User: The target is diaminopimelate epimerase from Bacillaceae.

Target sequence: MPQILFKVQQVNRLENHHIPDTYEATVEVEIINRESGELMKQGTLPVQFNEHGSFPSISHIQQFVSDKKMQTKLLFDIRRYVRKLRPYLQPDEQ

Starting nanobody sequence: QVQLVESGGGSVQAGGSLRLSCAASGSTVSSLAMAWFRQAPGKGREGVAVIDWSTSYADAVKGRFTISQDNAKNTLYLQMNSLKPEDTAMYYCAATKWFPGYAGRLYPEFYGYWGQGTQVTVSS

Computed backbone of the complex, before any changes:
Amino acid sequence: MPQILFKVQQVNRLENHHIPDTYEATVEVEIINRESGELMKQGTLPVQFNEHGSFPSISHIQQFVSDKKMQTKLLFDIRRYVRKLRPYLQPDEQ
Amino acid sequence: QVQLVESGGGSVQAGGSLRLSCAASGSTVSSLAMAWFRQAPGKGREGVAVIDWSTSYADAVKGRFTISQDNAKNTLYLQMNSLKPEDTAMYYCAATKWFPGYAGRLYPEFYGYWGQGTQVTVSS
């Protein structure tokens, strides 16, 4: 399996979300070939989060990679990444 | 905006079967996490079944109810067999674009789109 790296680029507070105090992280994702170190794919994926957990966008993951096993790995890896980082994330002002 | 419309409710005697449908528009069912919830009078909404990356069922309906999707018709289904009077409730279709995780899959607060409900009544 390739290596997947994450970096939160931006956090916005969502207004009028059905769950109060919900935020959206814009997460940079890099998929790297383990053998060559070559960058295979790069982009951003949105992940919503609040006190209840972290919630990746299903459709954005489906569009980002076509392989279903990679979609599943990415879904759970990015969810865990944001979930663990939640206490340290601050919304961008303005 | 995702819109959801339930149908297929009705009255049936205990032991009978019903199939509920939820027609979706504004998004494809394959790009959503979808669930059935139910609410009996005087009670809160409880999760019945969810389909996203996998399926999950409330303990009370395991083995009797089956959740499924038809992507060509953009429709979610709930096949309900061996119905009991305790299954009497208003049944709601719900959806989210955001994966709720294993622990949150049957909690209604994680779903942002809701149908208006269809009544299921099971008599003795």

Expert: Every structure and binding outcome here is a prediction from a modelled interface, not a measurement.

User: Numbering each chain sequentially, does F99Y/Y102P/G104L make the binder less sticky toward the target?

Expert: No, it is predicted to be far stickier, and becomes the incumbent. All three substitutions lie in CDR3. Y99 keeps the backbone hydrogen bond to target P56 and the packing against target I58, L75, F76 and R79, though not against P56. P102, like the tyrosine, only grazes target R79. Where G104 had no steady contact, leucine reaches target H52 and F55. Covering those rings plausibly helps, but no substitution is isolated.

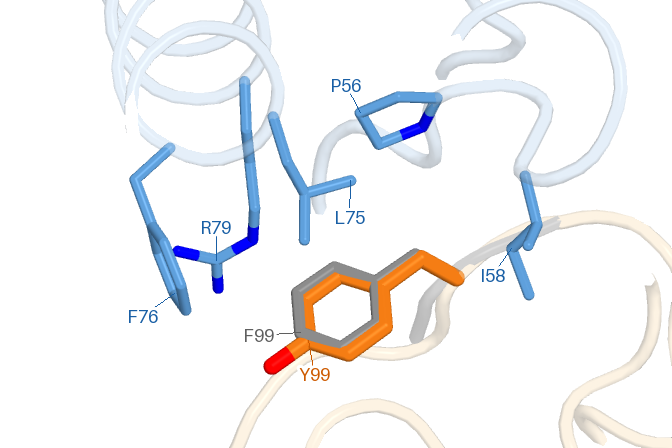
F99Y, with the old side chain gray, the new one orange, and target P56, I58, L75, F76 and R79 blue. Here and below, any dashes link polar atoms that lie close in one sampled model; only those that persist from model to model count as bonds in the text.

User: Claim: Y99N/L104Y/Y111I binds better than the incumbent. Agree or disagree?

Expert: Disagree; predicted binding is far worse. This CDR3 mutant cannot be placed reliably, so its contacts are unknown. Asparagine may be too small and polar to replace Y99 against target L75 and F76.

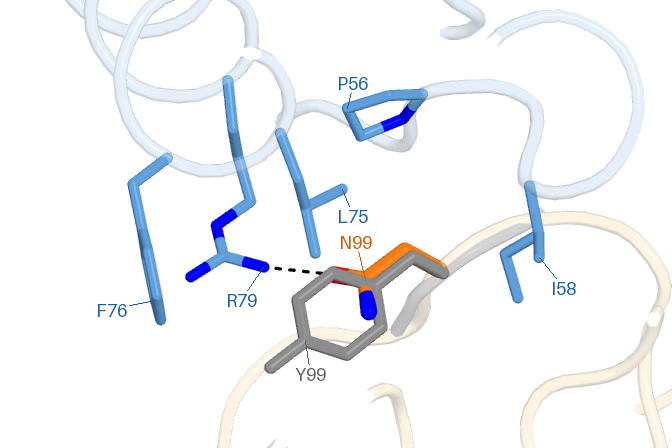
Y99N beside target P56, I58, L75, F76 and R79.

User: Can S31L/G101Y/G112T out-bind the incumbent?

Expert: No, it is predicted to fall far short, with no dependable pose. In the incumbent, CDR1's S31 rests on target S59, while CDR3's G101 and G112 skim target R79 and H18. Larger residues may crowd these spots or distort the loop.

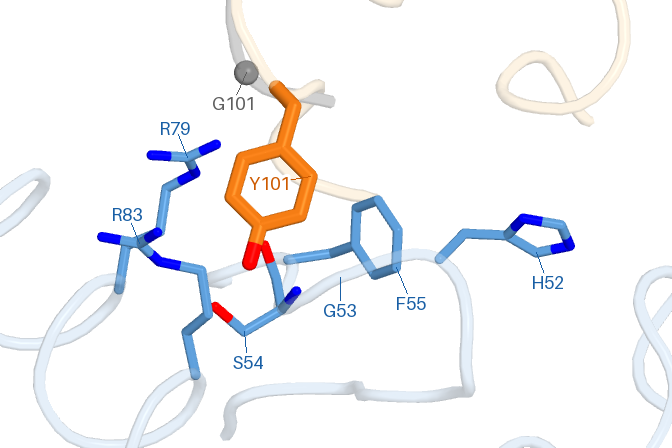
G101Y laid onto the incumbent's pose, near target F55, R79 and R83.

User: Could K97L/Y99I/P102L cost the binder some grip?

Expert: Yes, the modelled grip loosens greatly, and the pose becomes uncertain. Binder K97 and Y99 normally pair their backbones with target I58 and P56. Losing an aromatic ring and a stiffening proline may unsettle that stretch.

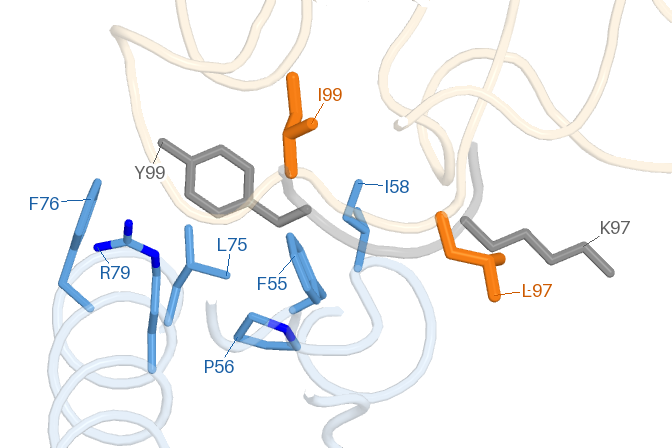
Y99I/K97L laid onto the incumbent's pose, near target P56, I58 and F76.

User: Categorise S31K/T96G/Y111F: affinity-enhancing, affinity-reducing or affinity-neutral.

Expert: Strongly affinity-reducing, as predicted. Binder S31 sits against target S59, whereas CDR3's T96 and Y111 only brush target I58 and H18. Without a trustworthy mutant pose, these modest contacts do not explain the drop.

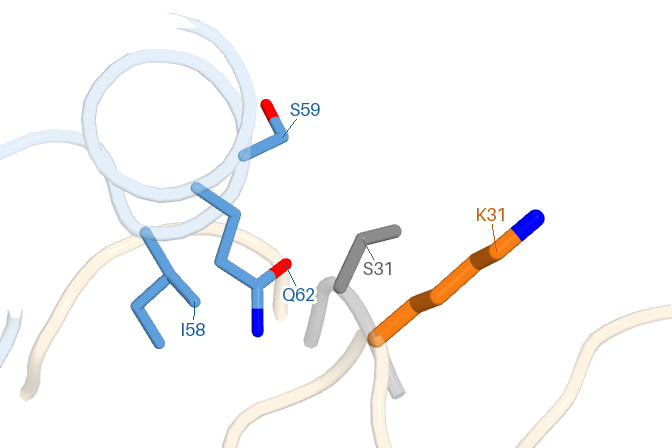
S31K beside target I58, S59 and Q62.

User: With K97G/W98T/L106G, does the binder become less sticky?

Expert: Yes, far less sticky in the prediction. G97 keeps the backbone bond to target I58, and binder position 106 still makes no steady contact. T98 retains tryptophan's packing on target Q48, F55 and P56 but loses P46, V47 and S57. Binder E109 also loses its backbone bond to target H18. Two new glycines may leave CDR3 too flexible.

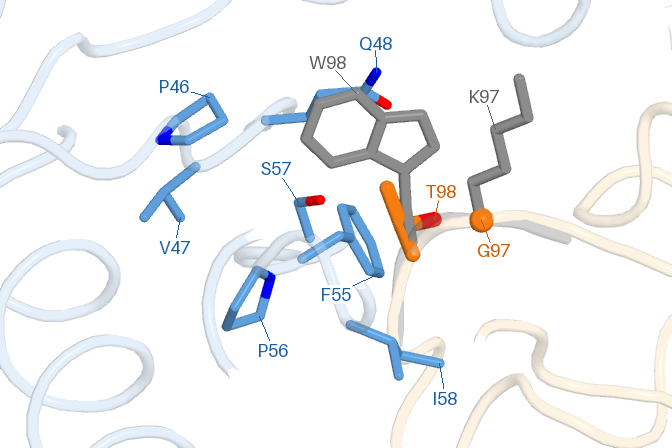
W98T/K97G beside target P46, Q48, F55, P56 and I58.

User: Claim: L32I/L104H/G112V is a better binder than the incumbent. Agree?

Expert: Disagree; it is expected to bind far worse, and its placement is unclear. Polar histidine may suit target H52 and F55 less well than L104 does. CDR1's L32 and CDR3's G112 hardly meet the target, but beta-branched replacements could reshape their loops.

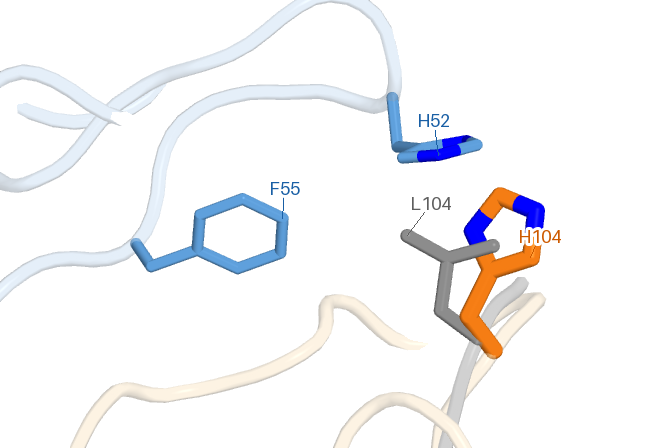
L104H laid onto the incumbent's pose, near target H52 and F55.

User: Can S31N/Y99L out-bind the incumbent?

Expert: No, its computed binding falls far short, with no reliable pose. Leucine is hydrophobic but lacks the flat ring that Y99 lays against target L75, F76 and R79. Shape may therefore matter, although S31N, beside target S59, could also be responsible.

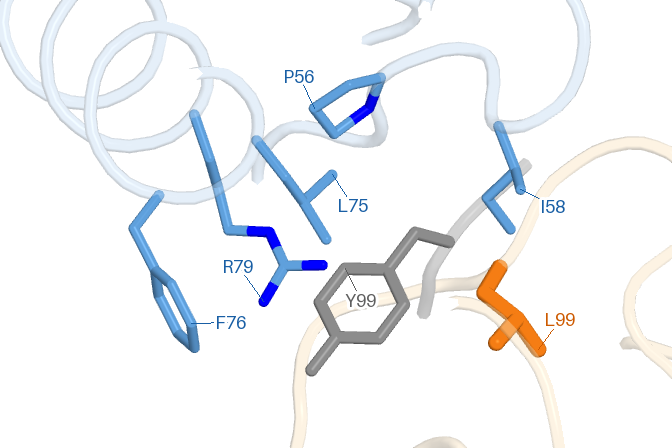
Y99L beside target P56, I58, L75, F76 and R79.

User: Could S31R/Y99R/P100Y weaken the grip?

Expert: Yes, the predicted grip loosens sharply, leaving the new contacts unknown. R99 would bring positive charge to a largely hydrophobic patch beside target R79. Binder P100 only grazes target F55, but may hold CDR3 in shape.

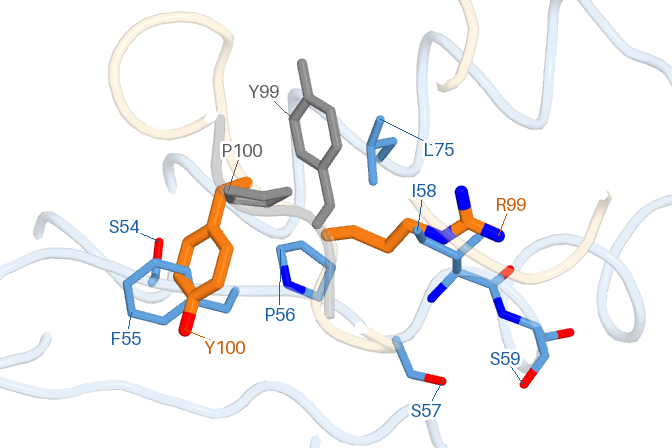
Y99R/P100Y laid onto the incumbent's pose, near target F55, P56, I58 and L75.

User: Is Y99K/G101R/F110P affinity-enhancing, affinity-reducing or affinity-neutral?

Expert: Predicted to be heavily affinity-reducing, with no settled pose. It removes the Y99 ring and CDR3's F110 ring, which lies against target I19, H52 and F55. The added positive charges might also repel target R79.

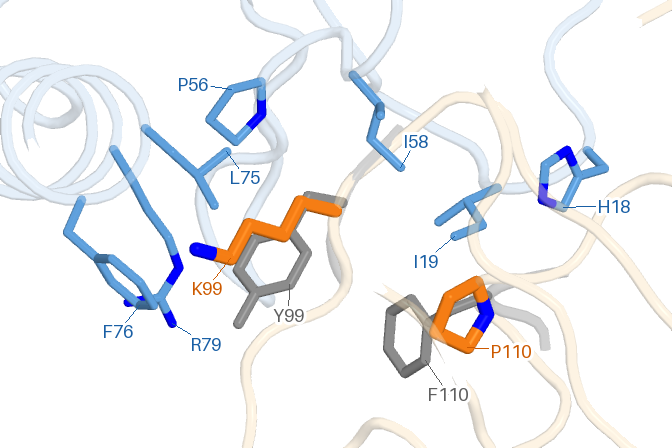
Y99K/F110P laid onto the incumbent's pose, near target I19, F76 and R79.

User: Does L32F/F110Y/Y111R make the binder less sticky?

Expert: Yes, it is modelled as much less sticky, and cannot be positioned with confidence. Y110 keeps a ring, but its hydroxyl may fit poorly among target I19, H52 and F55. The bulkier F32 near target I58, or charged R111 near target H18, could equally contribute.

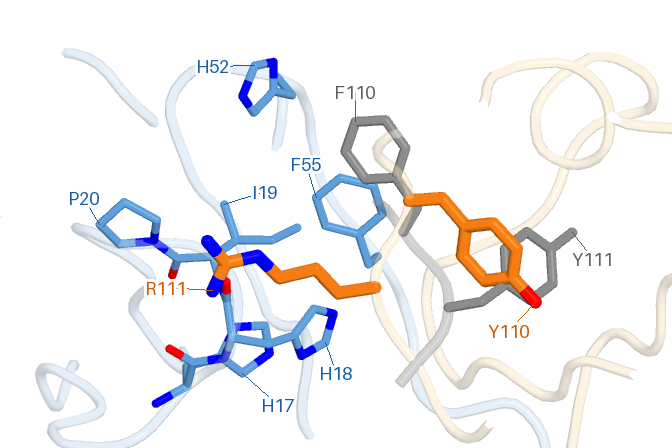
F110Y/Y111R laid onto the incumbent's pose, near target H18, I19, H52 and F55.

User: Claim: L32F/A33P/F110R beats the incumbent. Agree or disagree?

Expert: Disagree; computed binding is far worse, and the pose is doubtful. Arginine puts a charge where F110 offered target I19 and F55 a nonpolar face. Binder L32 and A33 scarcely reach target I58, so their substitutions may act through CDR1's shape.

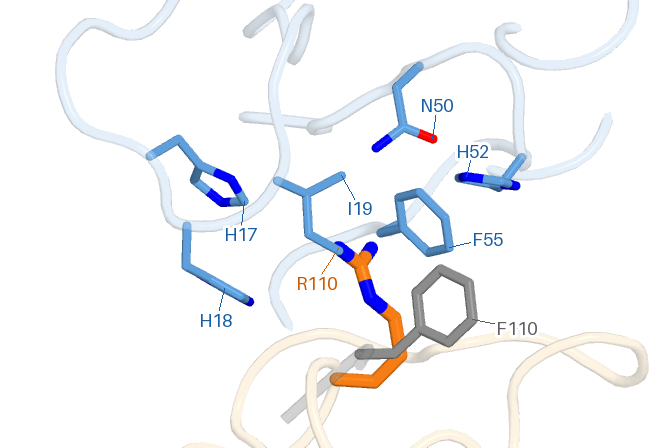
F110R beside target H18, I19, H52 and F55.

User: Can K97T/F110L/Y111G out-bind the incumbent?

Expert: No, it is predicted to fall far short. T97 preserves the backbone bond to target I58. L110 keeps target I19 and F55 but loses H52, and G111 gives up a faint touch on target H18. Binder W53 and E109 gain packing on target F76 and I19 respectively, yet binder L104 leaves target H52 and F55. This suggests that F110 or Y111 helps position L104.

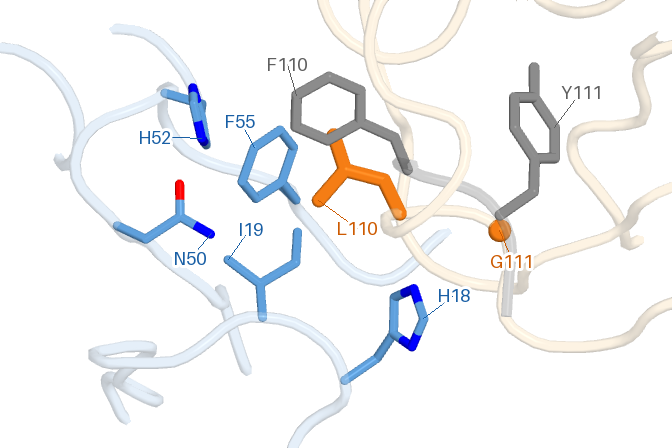
F110L/Y111G beside target H18, I19, H52 and F55.

User: Could S31L/Y99R/G112P cost the binder some grip?

Expert: Yes, the expected grip is far looser, with no credible pose. Arginine again replaces the ring beside target R79, leucine adds bulk by target S59, and proline restricts the backbone near target H18. Any of these could hurt.

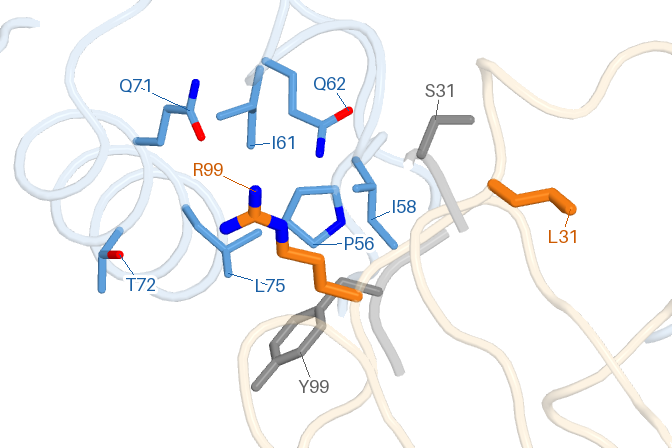
Y99R/S31L laid onto the incumbent's pose, near target P56, I58, Q62 and L75.

User: Categorise W98N/L106Y/Y107R by its effect on affinity.

Expert: Affinity-enhancing in the prediction, so it becomes the incumbent. N98 covers less than tryptophan but still meets target Q48, F55 and P56, and adds a hydrogen bond to the F55 backbone, which the earlier T98 lacked. Binder F110 gains a backbone bond to target H18 while losing target H52. The new bonds may outweigh the lost packing. CDR3 positions 106 and 107 make no steady contact before or after, though they could act indirectly.

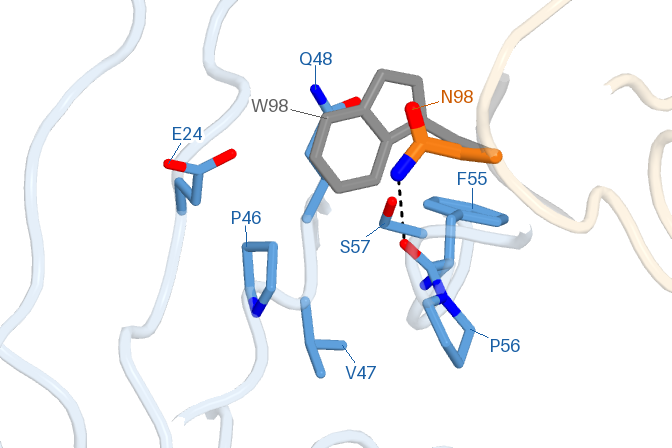
W98N beside target P46, Q48, F55 and P56.

User: With W53L/K97P/P100L, is the binder less sticky?

Expert: No, it is predicted to be about equally sticky, and the incumbent stays. CDR2's W53 lies against target I58, Q71, T72 and L75 and hydrogen-bonds to T72; leucine keeps only L75. P97 retains the backbone bond to target I58, while L100 now rests on target F55 and bonds through its backbone to target R79. Binder N98 loses target Q48, and binder F110 trades target F55 for H52. Gains and losses may cancel.

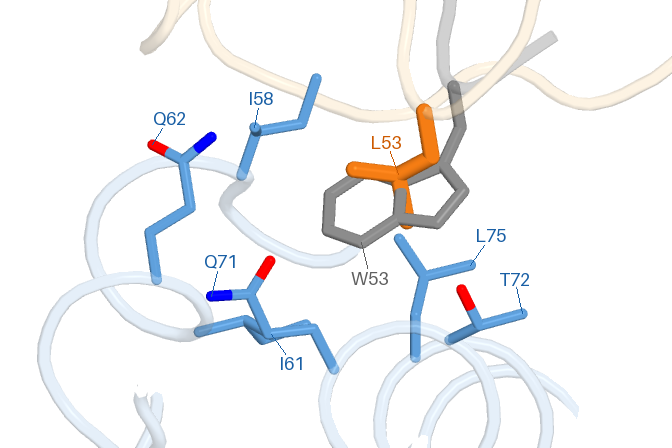
W53L beside target I58, Q71, T72 and L75.

User: Claim: S30Q/W53L/Y99V binds better than the incumbent. Agree or disagree?

Expert: Disagree; modelled binding is far worse. CDR1's Q30 keeps the backbone bond to target Q62, but L53 loses target T72. V99 keeps its backbone bond and meets target I58 and L75, but loses packing on P56, F76 and R79. Despite some new contacts nearby, binder N98 and F110 lose their bonds to target F55 and H18. Since W53L also appears in the tied mutant, Y99V is the likelier cause.

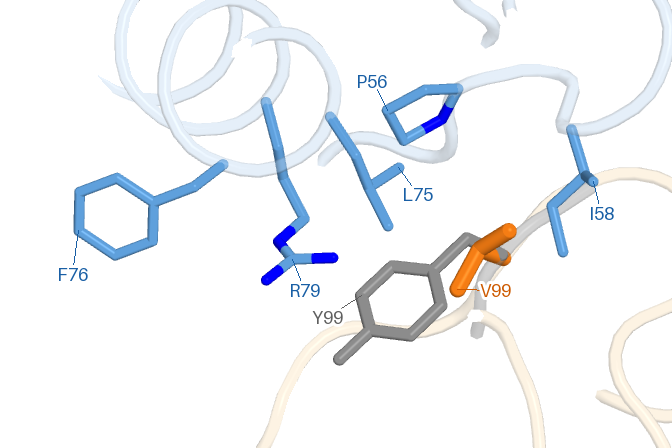
Y99V beside target P56, I58, L75, F76 and R79.

User: Can T96D/K97D out-bind the incumbent?

Expert: Yes, it is predicted to, and it becomes the incumbent. T96 has no steady contact in the preceding design, whereas D96 hydrogen-bonds to target H18, a natural partner for a carboxylate. D97 keeps the backbone bond to target I58. Binder G112 gains a backbone bond to target H18, and target Q62 gains a hydrogen bond from binder S31 and packing from binder W53. Binder F110 loses target I19. The richer polar network plausibly helps, though neither substitution is tested alone.

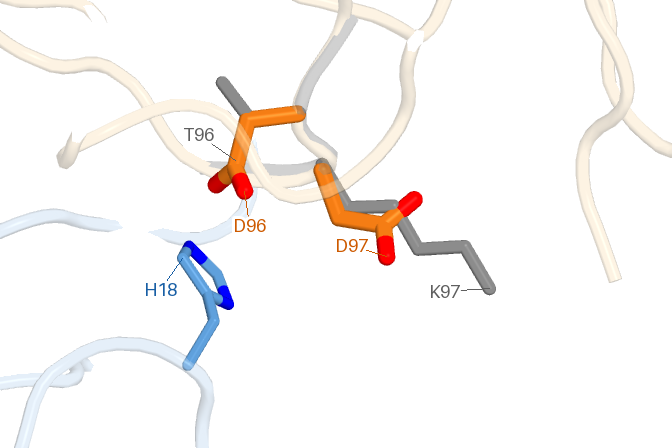
T96D/K97D beside target H18.

User: Which design is best overall?

Expert: The one carrying T96D/K97D/W98N/F99Y/Y102P/G104L/L106Y/Y107R, which is predicted to bind far better than the start, with a confidently modelled interface.

Final sequence: QVQLVESGGGSVQAGGSLRLSCAASGSTVSSLAMAWFRQAPGKGREGVAVIDWSTSYADAVKGRFTISQDNAKNTLYLQMNSLKPEDTAMYYCAADDNYPGPALRYRPEFYGYWGQGTQVTVSS

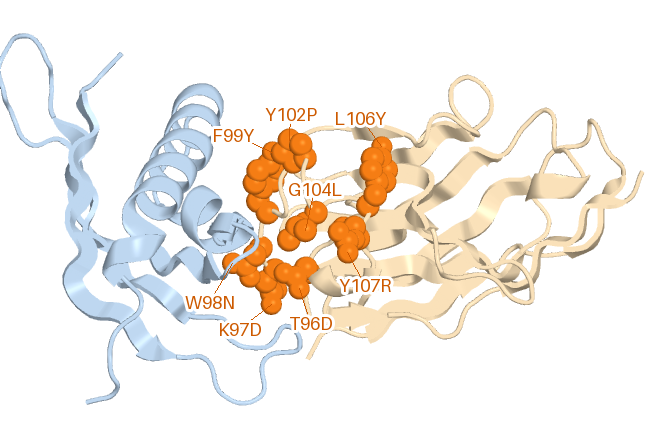
The final complex, with the target pale blue, the binder pale orange, and side chains that differ from the start as orange spheres.

User: What does this target want from a binder?

Expert: The predictions favor a CDR3 whose backbone at 97 and 99 pairs with target I58 and P56. Varied side chains at 97 preserve that pairing, but 99 appears to need an aromatic ring against target L75, F76 and R79. They also favor nonpolar L104 and F110 around target F55, an amide at 98 bonding to the target backbone, and aspartate at 96 facing target H18. Outside CDR3, binder S30 and S31 bond to target Q62, and binder W53 covers the helix bearing target T72 and L75, although leucine is tolerated there in one combination.

The predictions disfavor aliphatic, small polar or positively charged residues at binder position 99, replacing L104 or F110, and enlarging S31, G101 or G112. Each of these preferences is inferred from substitutions made in combination.